# Nanobody design against a DUF1488 protein

The target was a DUF1488 domain-containing protein from Gammaproteobacteria.

Target sequence: MNQSIIFPDIQDWDEENQSITFPAQQSGALIECVMSIEELSRLAGKEIKEGDQALVIFSELRFDIEELAEELIEEEEYDSSNRIQIKVL

Starting nanobody, numbered sequentially along the chain: EVQLVESGGGLVQAGGSLRLSCAASGFTVSKNLMGWYRQAPGKQRVVVASILKRGTTVYPDSVKGRFTISRDNAKNTVYLQMNSLKPEDTAVYYCAKARIAKGGAAHWGQGTQVTVSS

Here is the predicted structure of the unmutated complex.
Amino acid sequence: MNQSIIFPDIQDWDEENQSITFPAQQSGALIECVMSIEELSRLAGKEIKEGDQALVIFSELRFDIEELAEELIEEEEYDSSNRIQIKVL
Amino acid sequence: EVQLVESGGGLVQAGGSLRLSCAASGFTVSKNLMGWYRQAPGKQRVVVASILKRGTTVYPDSVKGRFTISRDNAKNTVYLQMNSLKPEDTAVYYCAKARIAKGGAAHWGQGTQVTVSS
């Protein structure tokens, strides 16, 4: 079926899990995507230590991250909590 | 039909350099996540370089700063420049149309042997 995926321009820093969460939308359903600071550092090629820094770098790499998320959503790689965990390698 | 043909492997002394090539057909490399992987004897195949559709490159720490993935979209070819080679880099190297979702690759080449002597 048509699998178009939309990413609202929204993201949040999750201090407890050291990750950025952001939504995707497919066929009206909201999907939670999670990108750890560790994976973000790997994509950026540099060490990231703080949430404010992570959010800036996430914004710079957003299109790359969305492309990764799209593949994972298309292949239905949801975790046990029905979220998409972004990975770069 | 998707095909990936690796070339450029061989025997090289430690500290040396080698450039691998991967000629792709049946798909467009610039529209896909591409990667180089290696498999040492008795070990699992692991990623050593990825290039995303937009050209961003990603490397594990073990090769970062020594290996460079690149592509020539006009030739539909992916490259791996390997510098400062170590005996630990000895492995069969594979080019792949990578697949992050399944923890591996959608399609593999036949591989090319790289042997680094001390």
């Amino acid at each position: 079926m048509n699998q178009s995926i939309i990413f609202p321009d929204i993201q949040d820093w999750d201090e407890e899990n050291q990750s950025i969460t952001f939504p995707a939308q497919q066929s009206g359903a909201l999907i939670e995507c999670v990108m750890s600071i560790e994976e973000l550092s790997r994509l950026a090629g540099k060490e990231i230590k703080e949430g404010d820094q992570a959010l800036v770098i996430f914004s710079e790499l957003r299109f790359d991250i969305e492309e990764l998320a799209e593949e994972l959503i298309e292949e239905e790689e949801y975790d046990s909590s029905n979220r998409i965990q972004i990975k770069v390698l | 039909e998707v095909q990936l043909v690796e070339s450029g492997g061989g025997l090289v002394q430690a500290g040396g350099s080698l450039r691998l090539s991967c000629a792709a057909s049946g798909f467009t490399v610039s529209k896909n996540l591409m990667g180089w992987y290696r498999q040492a004897p008795g070990k699992q195949r692991v990623v050593v370089a990825s290039i995303l559709k937009r050209g961003t490159t990603v490397y594990p720490d073990s090769v970062k700063g020594r290996f460079t993935i690149s592509r020539d979209n006009a030739k539909n070819t992916v490259y791996l420049q390997m510098n400062s080679l170590k005996p630990e880099d000895t492995a069969v190297y594979y080019c792949a149309k990578a697949r992050i979702a399944k923890g591996g690759a959608a399609h593999w080449g036949q591989g090319t042997q790289v042997t680094v002597s001390s």

All structures and binding effects described here were computed, not measured.

## 1. Leu52 to Trp and Val58 to Glu

In the binder's CDR2, Leu52 lay against target Asp64 and Leu68, and Val58 against target Arg42, Leu43, Val88 and Leu89. The variant underperformed the starting design by a wide margin in silico and had no reliable binding pose. Tryptophan may have been too bulky, or glutamate too polar for a mostly hydrophobic patch.

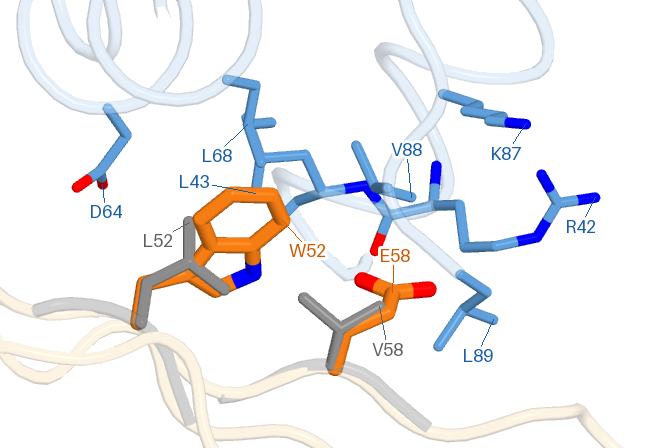
Leu52 to Trp and Val58 to Glu overlaid on the earlier pose, with old side chains gray, new ones orange, and target residues, including Leu68 and Val88, blue. Here and below, any dashes link polar atoms that lie close in one sampled model; only those that persist from model to model count as bonds in the text.

## 2. Tyr59 to Ser

Tyr59 in CDR2 only grazed target Arg42 and Leu89. The predicted effect was neutral, and the starting design remained the running best. Serine still brushed Leu89, suggesting that the ring contributed little.

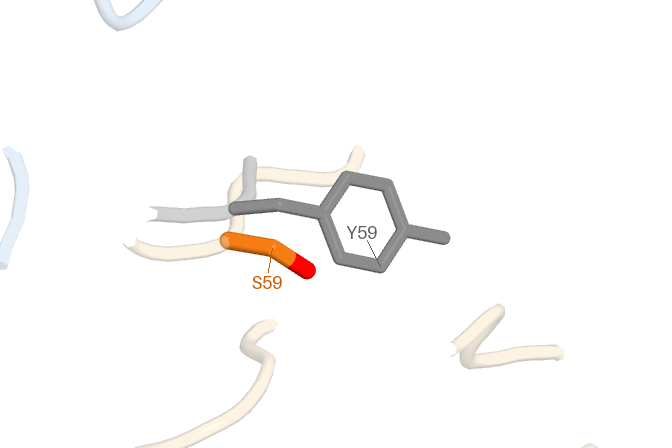
Tyr59 to Ser, with no target residue near enough to draw.

## 3. Lys53 to Ala and Ile100 to Thr

Lys53 in CDR2 rested on target Glu67. Ile100 in CDR3 contacted target Leu68, Glu71, Lys87 and Val88, with backbone hydrogen bonds to Glu71 and Lys87. The predicted effect was strongly negative, leaving no dependable pose. Both edits removed nonpolar surface, so either could have been responsible.

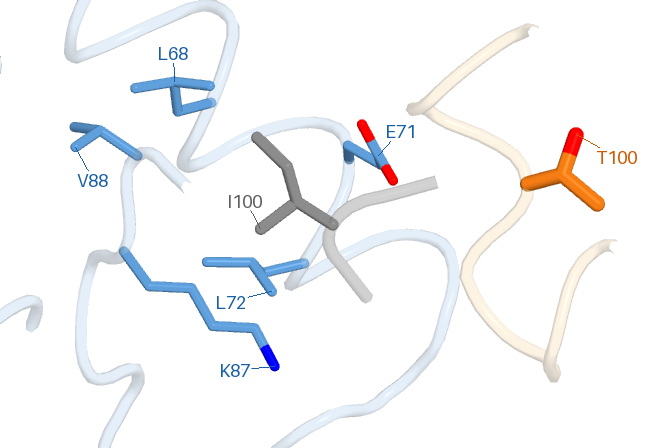
Ile100 to Thr overlaid on the earlier pose, near target Leu68, Glu71 and Lys87.

## 4. Tyr59 to Ala and Ile100 to Phe

Binder Tyr59 was peripheral, whereas Ile100 sat between the target's Leu68 helix and Lys87 loop. This variant underperformed in silico. Phenylalanine only skimmed those two residues, and binder Ala101 lost its backbone hydrogen bond to target Glu71, although binder Lys53 gained a salt bridge there. The rigid ring probably fitted poorly, but its effect was not isolated.

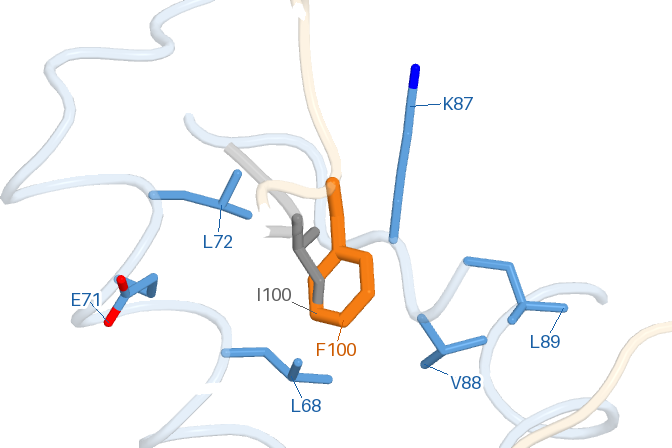
Ile100 to Phe, with target Leu68, Glu71 and Lys87.

## 5. Arg54 to Ser and Arg99 to Tyr

Arg54 in CDR2 lay across target Phe63, Asp64 and Glu67, while Arg99 in CDR3 formed a salt bridge with target Glu75. Replacing both had a large negative predicted effect, and the binder could not be placed with confidence. Losing positive charge opposite an acidic helix was a plausible cause.

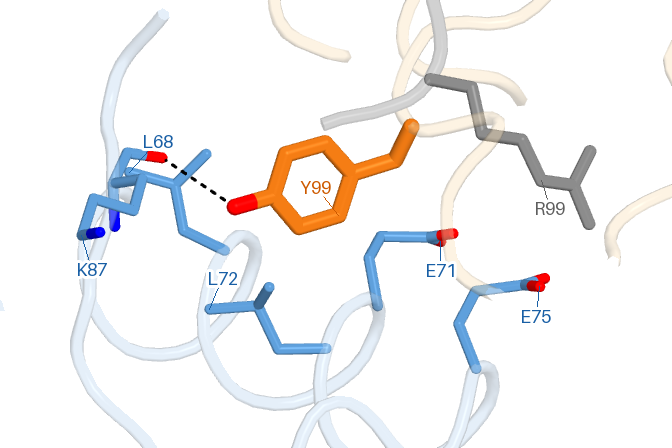
Arg99 to Tyr, with target Glu71, Leu72 and Glu75.

## 6. Thr57 to Tyr and Ala101 to Lys

Thr57 in CDR2 lightly touched target Leu43. Ala101 in CDR3 nestled among target Glu71, Leu72, Glu75 and Glu77, with a backbone hydrogen bond to Glu71. The pair underperformed badly in silico and gave no trustworthy pose. Lysine may have lacked room despite its complementary charge, or tyrosine may have disturbed CDR2.

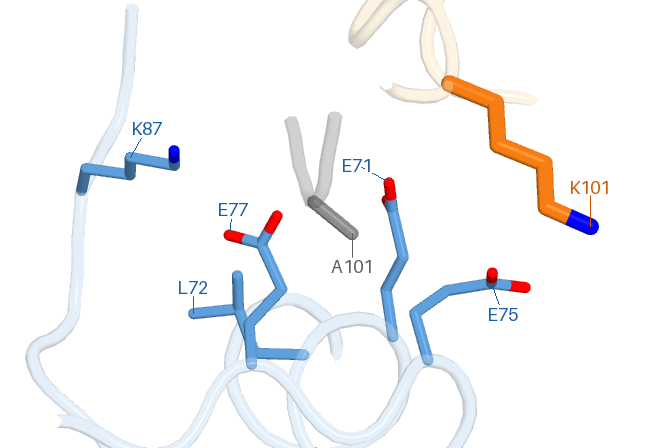
Ala101 to Lys overlaid on the earlier pose, near target Glu71, Glu75 and Glu77.

## 7. Ile100 to Leu

Binder Ile100 spanned target Leu68, Glu71, Lys87 and Val88. Leucine outperformed it in silico, and this variant became the running best. Leu100 settled against target Leu68 and Leu72 and made a backbone hydrogen bond to Glu75.

Binder Leu52 and Lys53 gained interactions with target Glu67, and Lys53 formed a salt bridge with target Glu71, while binder Arg54, Val58 and Ala101 gave up some contacts. Moving the side-chain branch one carbon outward apparently let the loops reseat along the helix.

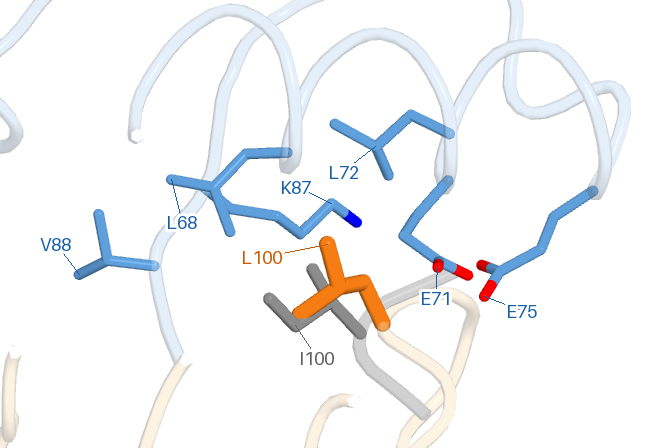
Ile100 to Leu, with target Leu68, Leu72 and Glu75.

## 8. Ala98 to Glu and Ala106 to Asp

Neither CDR3 alanine contacted the target consistently. Against the new running best, the predicted effect was strongly negative. Glu98 grazed target Glu71, Asp106 made no lasting contact, and backbone hydrogen bonds to target Glu67 and Glu75 disappeared. Repulsion from the acidic helix or a change in loop shape could explain this.

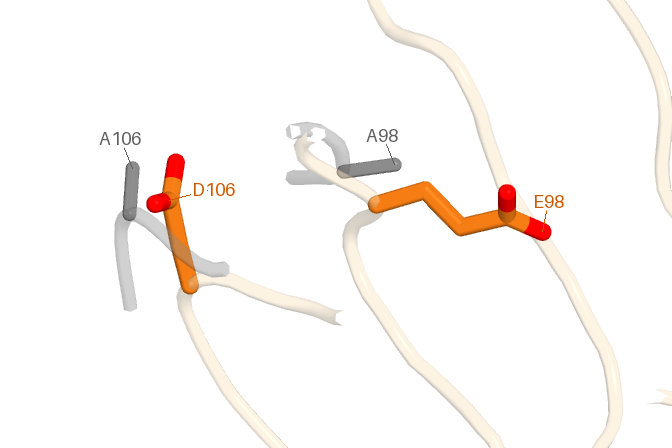
Ala98 to Glu and Ala106 to Asp, with no target residue close enough to show.

## 9. Lys53 to Leu and Lys102 to Asn

Binder Lys53 had a backbone hydrogen bond to target Glu67 and a salt bridge with Glu71, while Lys102 in CDR3 had no regular partner. The variant greatly underperformed in silico, and its pose was uncertain. Losing the salt bridge may have mattered, though the edits were not tested apart.

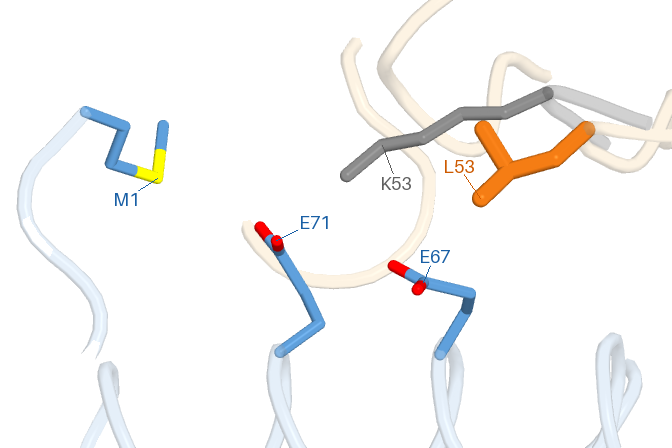
Lys53 to Leu, with target Met1, Glu67 and Glu71.

## 10. Leu52 to Val and Ala101 to Lys

Binder Leu52 covered target Asp64, Glu67 and Leu68, and binder Ala101 now sat against target Glu75 and Glu77. A large negative predicted effect followed, with no reliable pose. Both variants carrying Lys101 fared this way, suggesting crowding there, although the shorter valine could also have hurt.

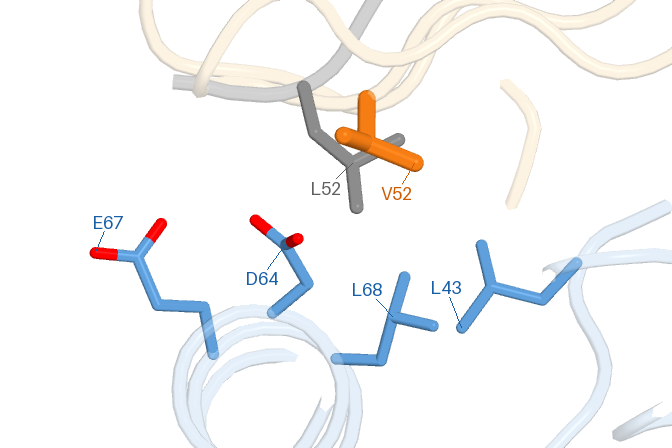
Leu52 to Val, with target Asp64, Glu67 and Leu68.

## 11. Leu52 to Ile and Leu100 to Val

Both binder leucines touched target Leu68. Their replacements underperformed by a large margin in silico. Ile52 lost that contact, while Val100 kept it, but binder positions 100 and 101 lost their backbone hydrogen bonds to target Glu75. Shape seemed to matter beyond hydrophobicity alone.

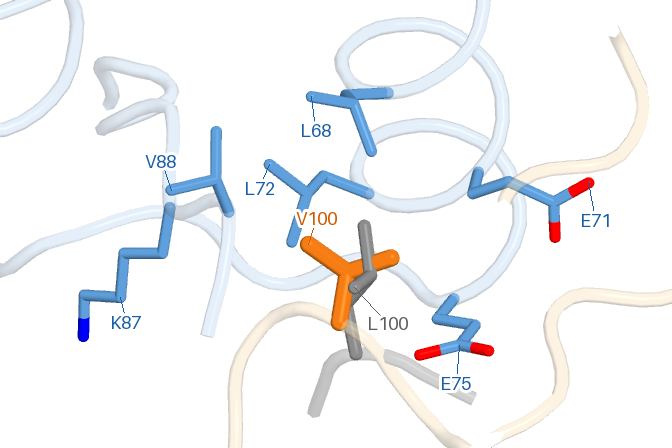
Leu100 to Val, with target Leu68, Leu72 and Lys87.

## 12. Leu100 to Asn

Binder Leu100 rested on target Leu68 and Leu72. The predicted effect was negative. Asparagine left both leucines and merely brushed target Glu75, and binder Lys53 lost its salt bridge. Because asparagine resembles leucine in size, its polar amide was the likely problem on this nonpolar patch.

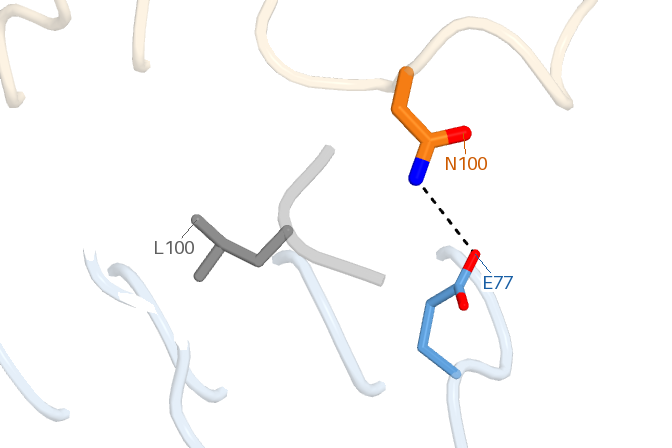
Leu100 to Asn, with the old binder overlaid on the new pose near target Glu77.

## 13. Tyr59 to Phe and Ala101 to Ser

Binder Tyr59 skimmed target Arg42 and Leu89, while binder Ala101 touched target Glu75 and Glu77, with a backbone hydrogen bond to Glu75. The variant outperformed the running best in silico, and both edits were carried forward. Ser101 kept those contacts and added a side-chain hydrogen bond to Glu75, while Phe59 stayed peripheral. The small hydroxyl group offered a plausible explanation, but neither edit was tested alone.

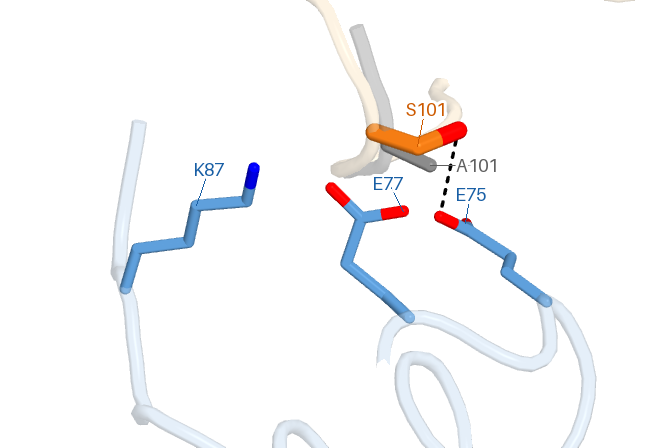
Ala101 to Ser, with target Glu75, Glu77 and Lys87.

## 14. Arg99 to Lys and Leu100 to Ile

Binder Arg99 leaned on target Glu75, and binder Leu100 on target Leu68, Leu72 and Lys87. Together the edits had a strongly negative predicted effect. Both new residues kept that packing, but Ile100 lacked leucine's backbone hydrogen bond to Glu75. So modest a contact change did not explain the size of the drop.

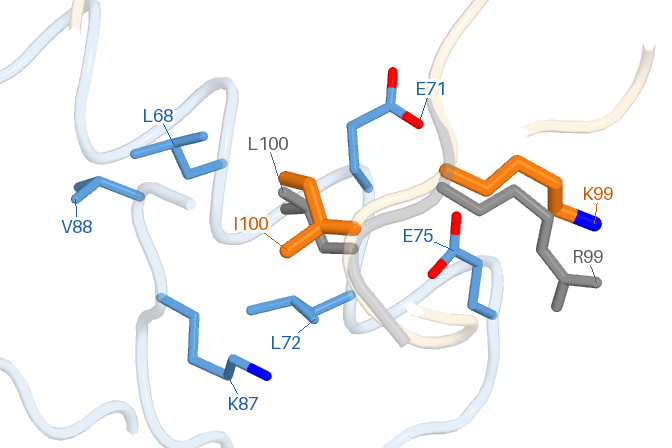
Arg99 to Lys and Leu100 to Ile, with target Leu68, Leu72 and Glu75.

## 15. Ala98 to Arg and Lys102 to Glu

In CDR3, Ala98 just reached target Glu75, and Lys102 had no consistent contact. The predicted effect was positive, making this variant the running best. Arg98 lay against target Leu89, Glu102 grazed target Glu77 and Lys87, and binder Arg54 gained a backbone hydrogen bond to target Glu67. Arginine's reach may have helped, as may an acidic group near Lys87.

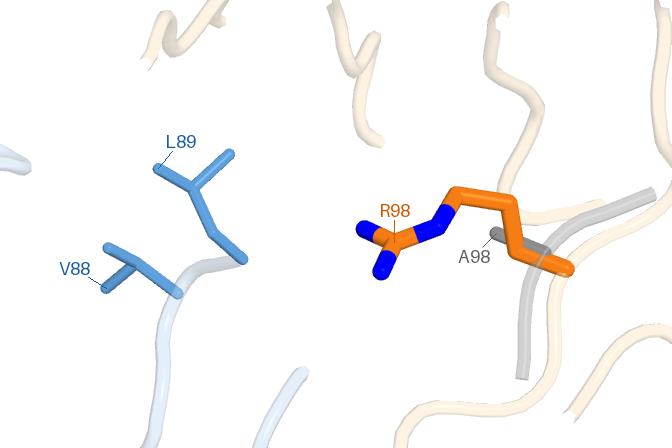
Ala98 to Arg, with target Val88 and Leu89.

## 16. Ser50 to Phe

Ser50 in CDR2 made only glancing contact with target Val88 and Leu89. Phenylalanine underperformed in silico. It pressed against both residues and target Leu68, but binder Val58 lost target Arg42, and binder Leu100 lost a backbone hydrogen bond to target Lys87. The ring probably gained its contacts by shifting its neighbors.

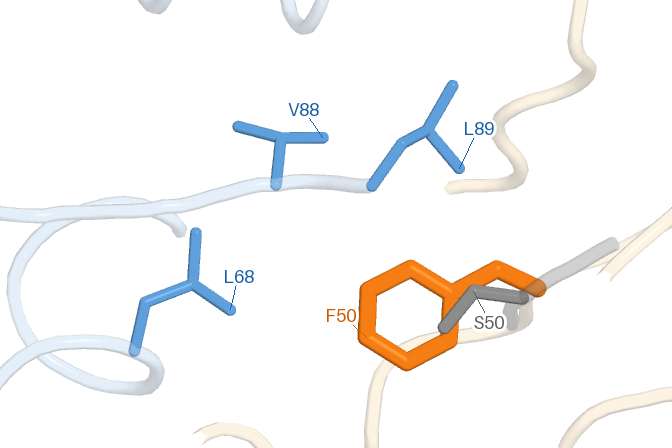
Ser50 to Phe, with target Leu68, Val88 and Leu89.

## 17. Lys53 to Arg and Leu100 to Ile

Binder Lys53 engaged target Glu67, while binder Leu100 made backbone hydrogen bonds to target Glu75 and Lys87. The variant roughly matched the running best in silico and was not kept. Arg53 added salt bridges with target Glu67 and Glu70, whereas Ile100 lost the bond to Lys87. Gains and losses may have canceled.

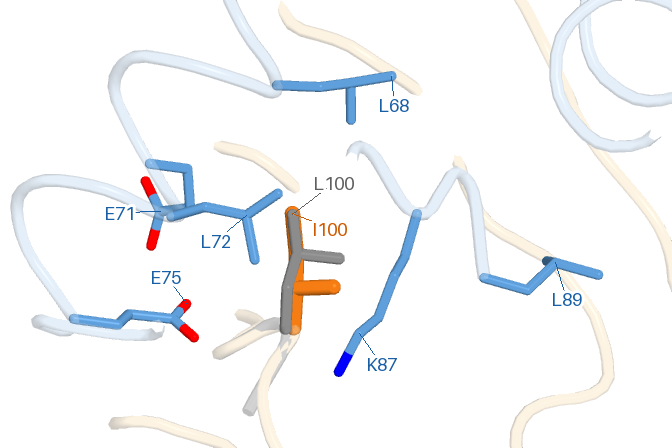
Leu100 to Ile, with target Leu68, Glu75 and Lys87.

## 18. Leu33 to Lys and Arg98 to Tyr

Leu33 in CDR1 brushed target Glu67 and Glu71, and binder Arg98 rested on target Leu89. The predicted effect was large and negative. Lys33 met Glu71, but Tyr98 found no stable partner, and binder Leu100 lost target Leu68. Either edit could have unsettled the surrounding loops.

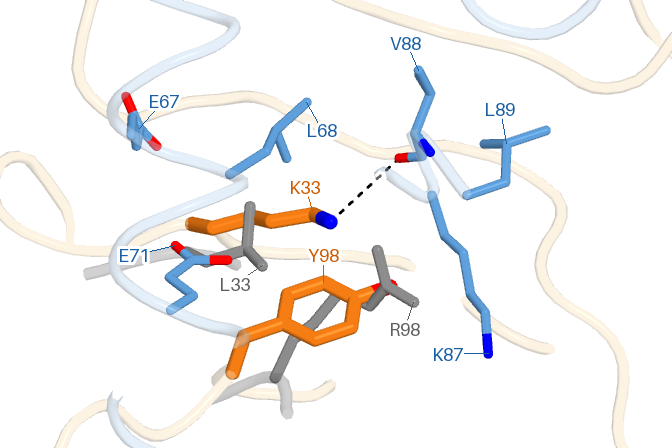
Leu33 to Lys and Arg98 to Tyr, with target Glu67, Glu71 and Leu89.

## The resulting design

Variant 15 was the best overall. It far outperformed the starting design in silico and had a confidently predicted interface. It carried Tyr59 to Phe, Ala98 to Arg, Ile100 to Leu, Ala101 to Ser and Lys102 to Glu.

Final sequence: EVQLVESGGGLVQAGGSLRLSCAASGFTVSKNLMGWYRQAPGKQRVVVASILKRGTTVFPDSVKGRFTISRDNAKNTVYLQMNSLKPEDTAVYYCAKRRLSEGGAAHWGQGTQVTVSS

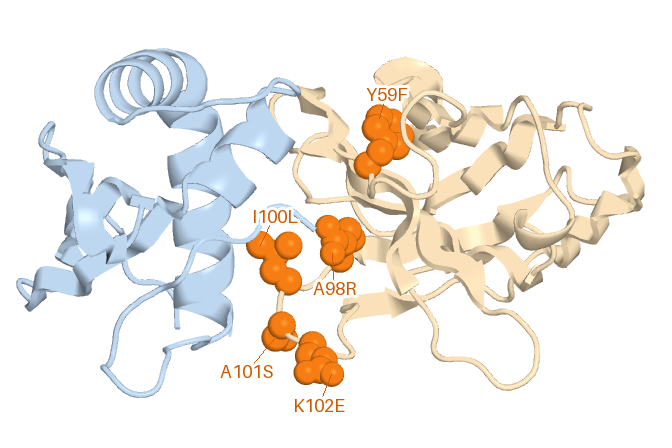
The final complex, with the target pale blue, the binder pale orange and side chains that differ from the start as orange spheres.

## What this target wants from a binder

The predictions favored a CDR3 anchored by a medium-sized aliphatic residue at position 100, against target Leu68 and Leu72. Leucine there was the only improvement isolated by a single edit. With less certainty, they favored a small hydrogen-bond donor at 101 and arginine at 99, both facing target Glu75, and arginine at 98 reaching target Leu89.

In CDR2, the favored design kept hydrophobic Leu52 on target Leu68 and Val58 on target Val88 and Leu89. Basic residues at 53 and 54, with the hydroxyl of Thr56, served the acidic patch at target Asp64 and Glu67. Framework Val47 and Pro60 also met target Leu89.

The predictions argued against asparagine at binder position 100 and phenylalanine at 50. Paired edits also cast doubt on lysine at 101, replacing Leu52, removing the basic residues facing the helix, and acids at 58, 98 or 106. Placement of charge seemed to matter more than net charge, since the best design accommodated Glu102.